# Nanobody mutations at the surface of a carboxymuconolactone decarboxylase-like protein

The target was a carboxymuconolactone decarboxylase-like domain-containing protein from Pseudomonadota.

Target sequence: MEDLDHYEAIPEFNRLRNEVLWGDVWKQTELSLRDRSLVTCAILGALGKTSELEYHMGLGIENGLTPDELRGLVVQLAIYSGWPNGVAAAKAGLAIFKADSQKSE

Starting nanobody, numbered sequentially along the chain: AVQLQASGGGFVQPGGSLRLSCAASGFIFRFISMGWFRQAPGKEREFVSAILAFSGITYYADSVKGRFTISRDNSKNTVYLQMNSLRAEDTATYYCAAAQGRKILSGRPYYWGQGTQVTVSS

Folding the sequences together gives this model.
């Protein structure tokens, strides 16, 4: 669950988050939820926004991305946005990748 | 090692309420979707409720909608199931479960807790 203290401290920012970001843009259908998550993760990774990337990788799984697709995103980021951004993205997804490797049988 | 410890079960009359808790350890709790399943004697384990880790979306089996409420507290690494308006058919062993994403909705999550017995009888 996302920490919302900074949104709640700025009421109009919080209103826009709830009504426009989640209530409108994320409900638009030109991109599926899965594709919209992948694009969002790519932008955050390329901009080095690691905390937001961690959140959106997790949300991406809920929206239909797979851990393998997120591994592919990390590689893509390393090549097109710089190796350090790839390293940061790998770290942001690490809990997902470790849990995927240790599936209960 | 992953541990899921369910508690809060007991004996209750029809129409009564119980609150189940499941304390989790051995994984990063905020990343993991949590759920509740139940199994009555002689029956297969069935889905009861789940809460997704990131979106917070909740799911309920049709048989419990409106009576049961799932919640989680990431600061305590704990998921809860508030059970109201209990019926005899709710009698079962209740298991908490953990998985990534929407896999928690399947009958095959990554991890199971030990169960806690709920008995609803006049």
């Amino acid at each position: 669950m996302e920490d919302l203290d900074h949104y709640e401290a700025i009421p109009e920012f919080n209103r826009l988050r709830n009504e426009v970001l989640w209530g409108d843009v994320w409900k638009q259908t030109e991109l599926s939820l899965r594709d919209r998550s992948l694009v969002t993760c790519a932008i955050l990774g390329a901009l080095g926004k690691t905390s937001e990337l961690e959140y959106h990788m997790g949300l991406g799984i809920e929206n239909g991305l797979t851990p393998d697709e997120l591994r592919g995103l990390v590689v893509q980021l390393a090549i097109y946005s710089g190796w350090p951004n790839g390293v940061a993205a790998a770290k942001a997804g690490l809990a997902i990748f470790k849990a995927d490797s240790q599936k209960s049988e | 090692a992953v541990q899921l410890q369910a508690s809060g079960g007991g004996f209750v009359q029809p129409g009564g309420s119980l609150r189940l808790s499941c304390a989790a350890s051995g994984f990063i709790f905020r990343f993991i979707s949590m759920g509740w399943f139940r199994q009555a004697p002689g029956k297969e384990r069935e889905f009861v409720s789940a809460i997704l880790a990131f979106s917070g979306i909740t799911y309920y089996a049709d048989s419990v909608k409106g009576r049961f409420t799932i919640s989680r507290d990431n600061s305590k690494n704990t998921v809860y199931l508030q059970m109201n308006s209990l019926r005899a058919e709710d009698t079962a062993t209740y298991y908490c479960a953990a998985a990534q994403g929407r896999k928690i909705l399947s009958g095959r999550p990554y991890y199971w807790g030990q169960g806690t017995q709920v008995t609803v009888s006049s």

All structures and effects on binding were computational predictions, not measurements.

## 1. F54S+Y110M

F54S+Y110M was a far poorer predicted binder than the start, which remained the running best. In CDR2, F54 had rested against the target's helical Y55, G58, L59 and E62, while Y110 in CDR3 lay against target K103. The mutant could not be placed reliably. Losing aromatic surface probably mattered, but neither mutation was tested alone.

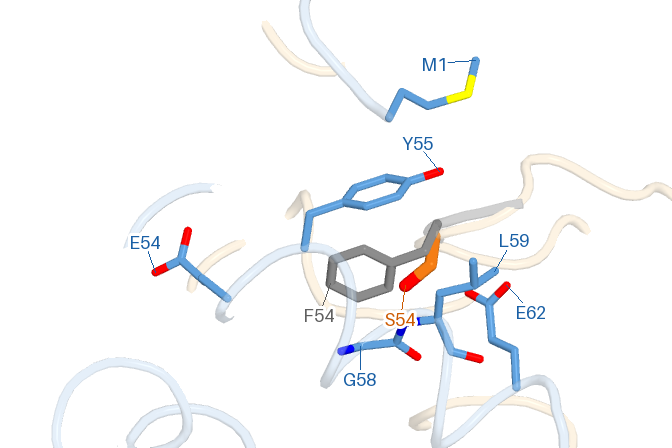
F54S overlaid on the earlier pose, with the old side chain gray, the new one orange, and target residues including Y55, G58, L59 and E62 blue. These views use one predicted model apiece and draw its polar contacts as dashes; the text counts only contacts that most of the models share.

## 2. F54Y+S55M

With F54Y+S55M, predicted affinity was much lower. Binder S55 had hydrogen-bonded to target E62 through both backbone and side chain. Methionine lacks serine's hydroxyl, and tyrosine adds one to the ring that lay against the helix. Either might have disturbed CDR2, but the modelled complex was too uncertain to tell.

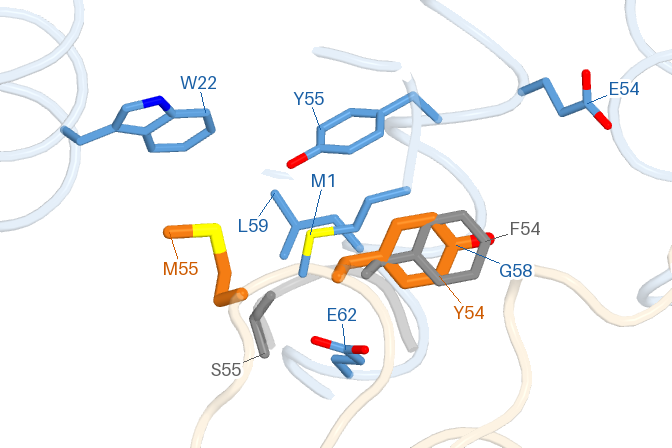
F54Y+S55M beside target Y55, G58, L59 and E62.

## 3. F31L

F31L was predicted to be strongly deleterious. In CDR1, F31 had touched target E54 and A95, and with leucine no dependable binding mode emerged. Both side chains are nonpolar, so hydrophobicity alone was apparently insufficient here.

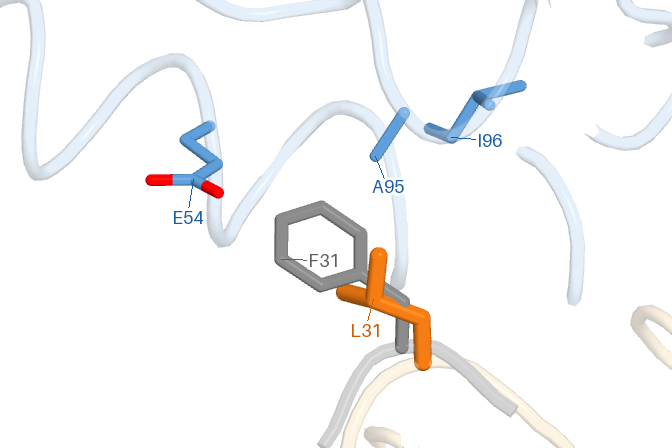
F31L with target E54, A95 and I96.

## 4. I32M

I32M was expected to enhance affinity and became the running best. In CDR1, I32 had made no consistent target contact. Methionine just grazed target A99, and neighbouring binder F31 gained contact with target I96. The longer, unbranched side chain may have helped the loop settle against this helix.

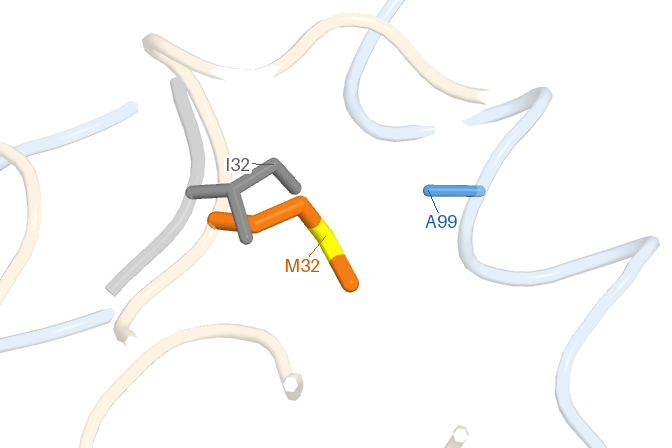
I32M near target A99.

## 5. I28T

Adding I28T gave stronger predicted binding, and the mutation was carried forward. This CDR1 position lay against target A95 both before and after. Threonine keeps isoleucine's branching in a smaller, more polar side chain, but the contacts did not explain the gain.

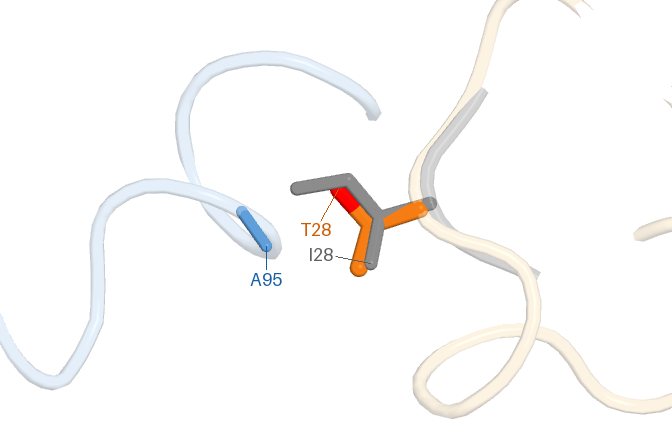
I28T next to target A95.

## 6. F31V+R102I

F31V+R102I produced a better predicted binder, and both mutations joined the running best. Valine kept contact with target A95 and I96 but no longer reached E54. In CDR3, position 102 only brushed target E62 with either side chain.

Elsewhere, binder G26 and Y111 gained hydrogen bonds to target Q102, and binder F54 met target I96 while Q100 stopped resting against it. This suggested a shift in how the nanobody sat, for which neither mutation could be credited alone.

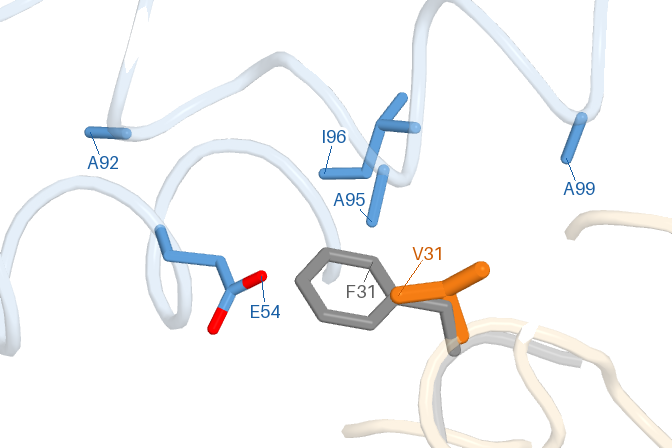
F31V among target E54, A92, A95, I96 and A99.

## 7. S55R

Predicted binding was far weaker with S55R. Serine's hydrogen bonding to target E62 gave way to a complex with no trustworthy arrangement. Although arginine complements glutamate in charge, it was probably too long to replace a small hydroxyl group.

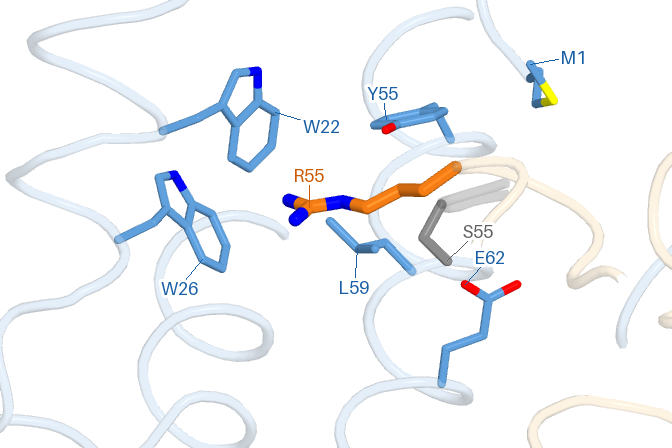
S55R superimposed on the earlier pose, with target W22, W26, Y55, L59 and E62.

## 8. Q100I

Q100I was expected to reduce affinity. This CDR3 glutamine had hydrogen-bonded to the backbone of target I96 and touched A99. Isoleucine contacted target I61, A99 and D100 but could not supply that bond, and the link from binder G26 to target Q102 also disappeared. The added packing seemingly did not repay these polar losses.

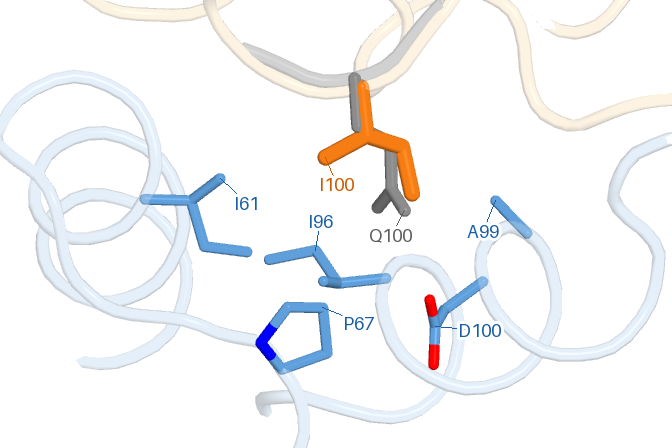
Q100I amid target I61, I96, A99 and D100.

## 9. S55D

S55D made a much poorer predicted binder, whose position on the target was unresolved. Serine had donated a hydrogen bond to target E62, whereas aspartate would bring a negative charge to that carboxylate, probably causing repulsion.

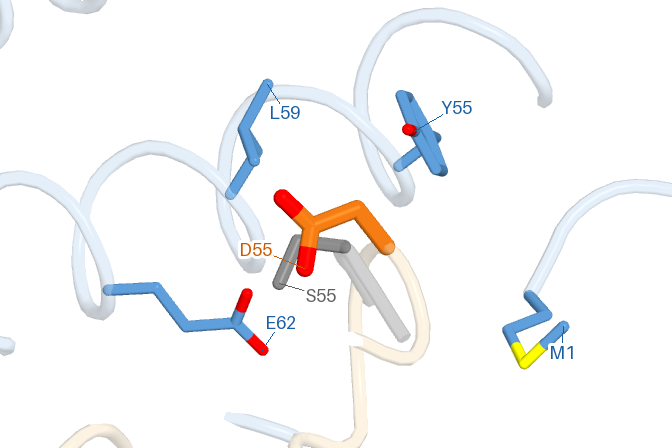
S55D laid over the earlier pose, beside target Y55, L59 and E62.

## 10. V31N

For V31N, predicted affinity was far lower. Valine had sat against the nonpolar target residues A95 and I96, and the mutant had no reliable placement. Asparagine's amide would be costly to bury there without a hydrogen-bond partner.

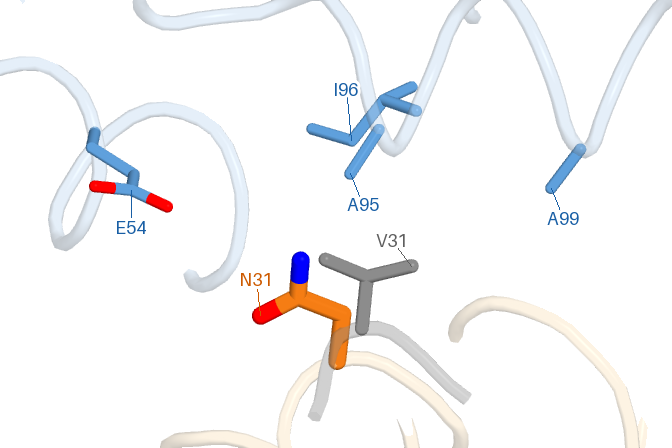
V31N with target E54, A95, I96 and A99.

## 11. A53R+F54V

The pair A53R+F54V was predicted to be highly deleterious. Both positions kept their backbone hydrogen bonds to target E62, but position 53 lost its backbone pairing with target M1. Valine still touched target Y55, G58 and E62, while exchanging I96 for L59.

Binder Q100 regained packing against target I96, but binder R30 lost its salt bridge to target E54, and binder G26 its bond to target Q102. Changes in CDR2 thus appeared to unsettle CDR1.

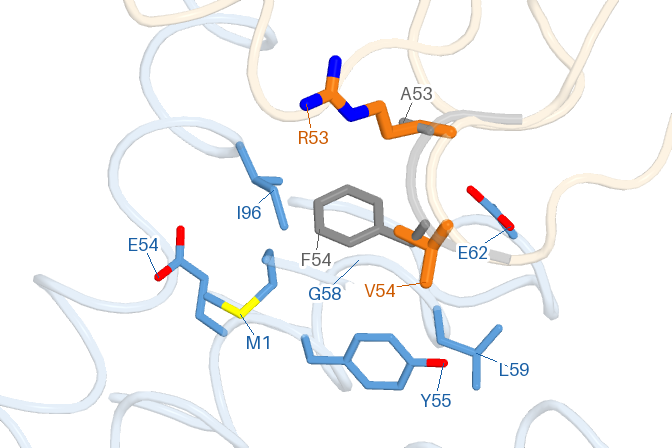
A53R+F54V facing target M1, Y55, G58, L59, E62 and I96.

## 12. G26I

G26I was expected to reduce affinity sharply. The backbone of this CDR1 glycine had hydrogen-bonded to target Q102, whereas isoleucine made no lasting contact. Target I96 also traded its packing against binder F54 for Q100. Glycine may have allowed a backbone shape that a branched residue could not adopt.

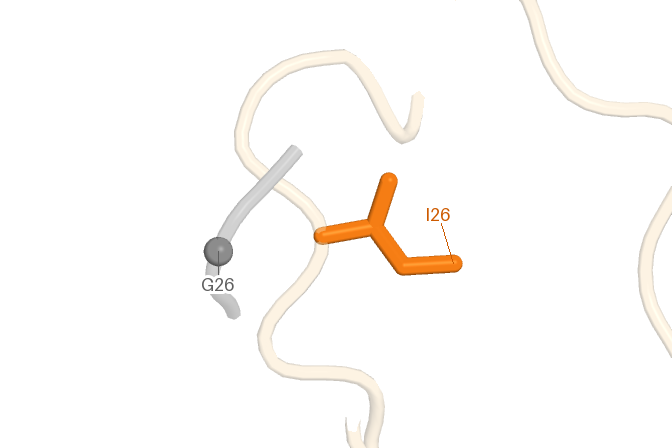
G26I, with no target residue near enough to be drawn.

## 13. V31H

V31H led to much weaker predicted binding. Valine's contacts with target A95 and I96 were replaced by no well-defined interface. Together with the leucine and asparagine designs, this suggested that both shape and polarity mattered at position 31.

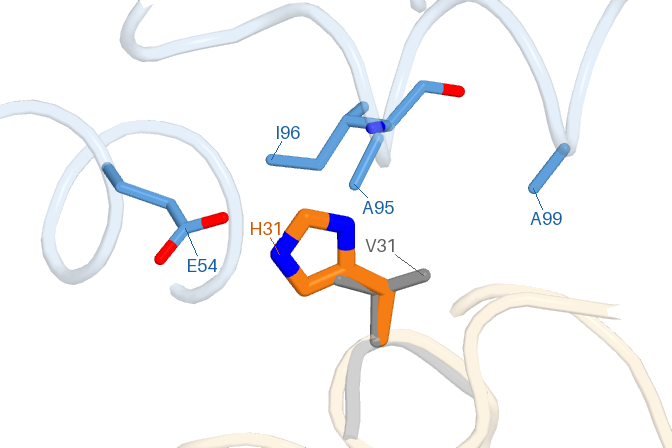
V31H placed on the earlier pose, near target E54, A95, I96 and A99.

## 14. S55E

Predicted affinity fell steeply with S55E, and the nanobody could not be positioned with confidence. As with aspartate, an acid replaced the hydroxyl that had bonded to target E62, so charge repulsion and extra bulk were plausible causes.

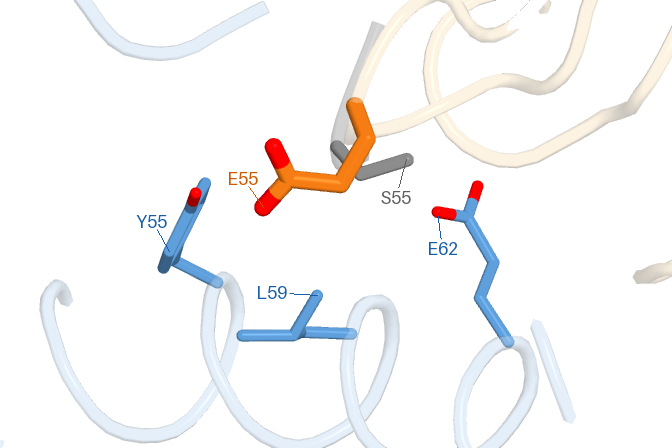
S55E alongside target Y55, L59 and E62.

## 15. S55T

S55T was a far poorer predicted binder. Threonine preserved the backbone and side-chain hydrogen bonds to target E62, yet binder F54 lost contact with target Y55 and I96. The extra methyl group may have displaced the loop, implying that serine's small size mattered along with its hydroxyl.

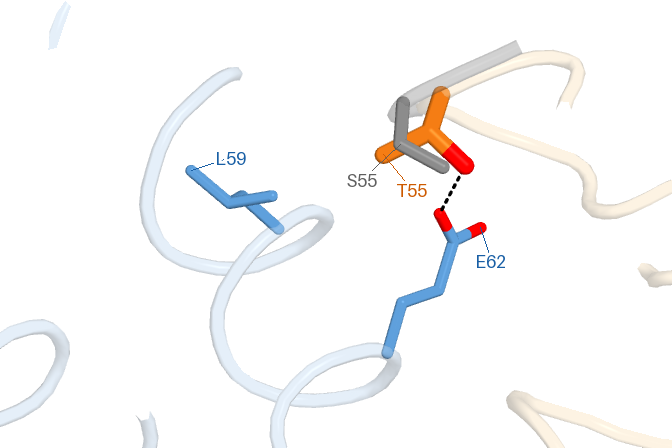
S55T beside target L59 and E62.

## 16. L52G+Y110D

With L52G+Y110D, predicted binding was much weaker. In CDR2, L52 had leaned on target E62, which glycine scarcely reached. Binder D110 stayed against target K103 and formed a salt bridge with it, but lost the backbone hydrogen bond that Y110 had made to target S104.

The binder's own K103 also approached the like-charged target K103. Binder F54 left target Y55 and I96, and binder Y111 lost its bond to target Q102. These costs seemingly outweighed the salt bridge, though the mutations' effects could not be separated.

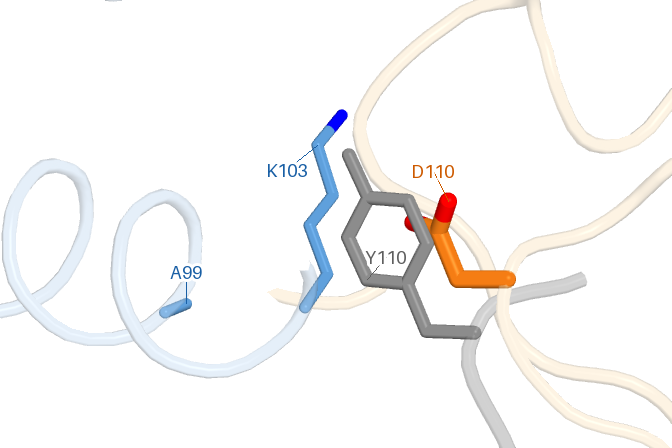
Y110D with target A99 and K103.

## 17. Y111L

Y111L was predicted to be severely deleterious. This CDR3 tyrosine had hydrogen-bonded to the backbone of target Q102, while leucine, shorter and without a hydroxyl, found no stable contact. Binder Y110 engaged Q102 instead, but binder G26 lost its bond to that residue and F54 parted from target I96. Y111 may therefore have helped orient the wider interface.

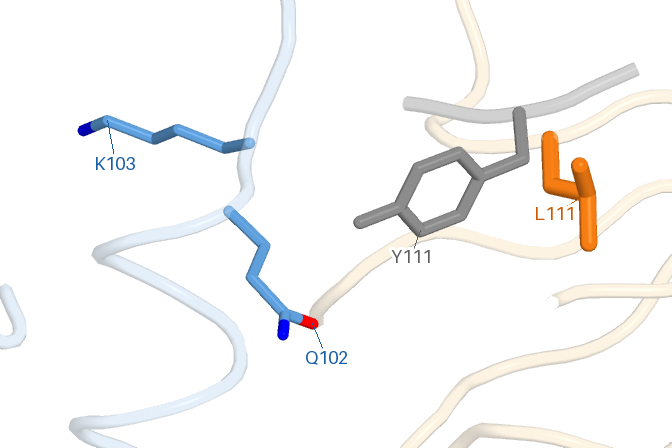
Y111L near target Q102 and K103.

## 18. A53R+F54H

A53R+F54H gave far lower predicted affinity. The backbone of A53 had bonded to target M1 and E62, and F54 had covered target Y55, G58, E62 and I96. No credible complex emerged for the mutant. Arginine's bulk, histidine's polarity or both could have been responsible.

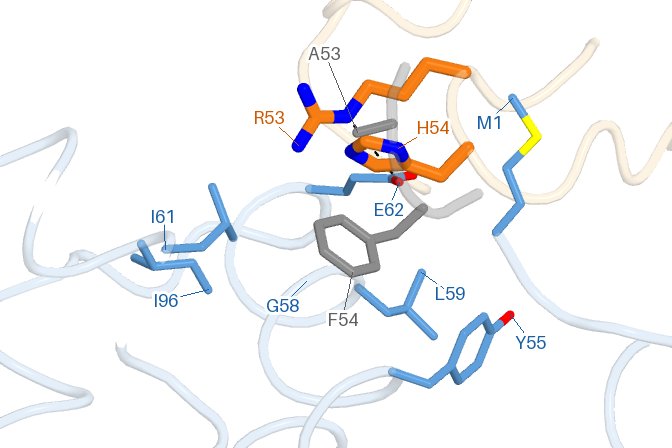
A53R+F54H among target M1, Y55, G58, E62 and I96.

## What the predictions favored

The overall best was design 6, which carried I28T+F31V+I32M+R102I and was a far better predicted binder than the start.

Final sequence: AVQLQASGGGFVQPGGSLRLSCAASGFTFRVMSMGWFRQAPGKEREFVSAILAFSGITYYADSVKGRFTISRDNSKNTVYLQMNSLRAEDTATYYCAAAQGIKILSGRPYYWGQGTQVTVSS

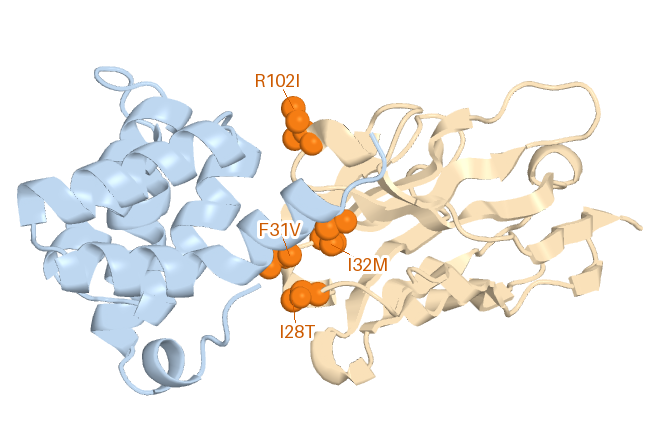
The whole final complex, with the target pale blue, the binder pale orange, and side chains that differ from the start as orange spheres.

Around target E62, the predictions favored an unchanged CDR2: leucine at 52 for packing, alanine at 53 with its backbone hydrogen bonds, phenylalanine at 54 against the helix, and serine at 55. The evidence was clearest for S55, since positions 52 to 54 were changed only in paired mutations.

Against target A95, I96 and A99, they favored threonine at binder position 28, a compact nonpolar valine at 31 (introduced alongside I102), and methionine at 32. Polar links completed the interface: glycine at 26 and tyrosine at 111 bonded to target Q102, and glutamine at 100 to the backbone of target I96. Binder R30 paired with target E54, although it was never mutated.

The predictions disfavored charge or even a little extra bulk at 55, polar side chains at 31 (and leucine, in the starting background), and swapping the hydrogen-bonding residues at 26, 100 or 111 for aliphatic ones.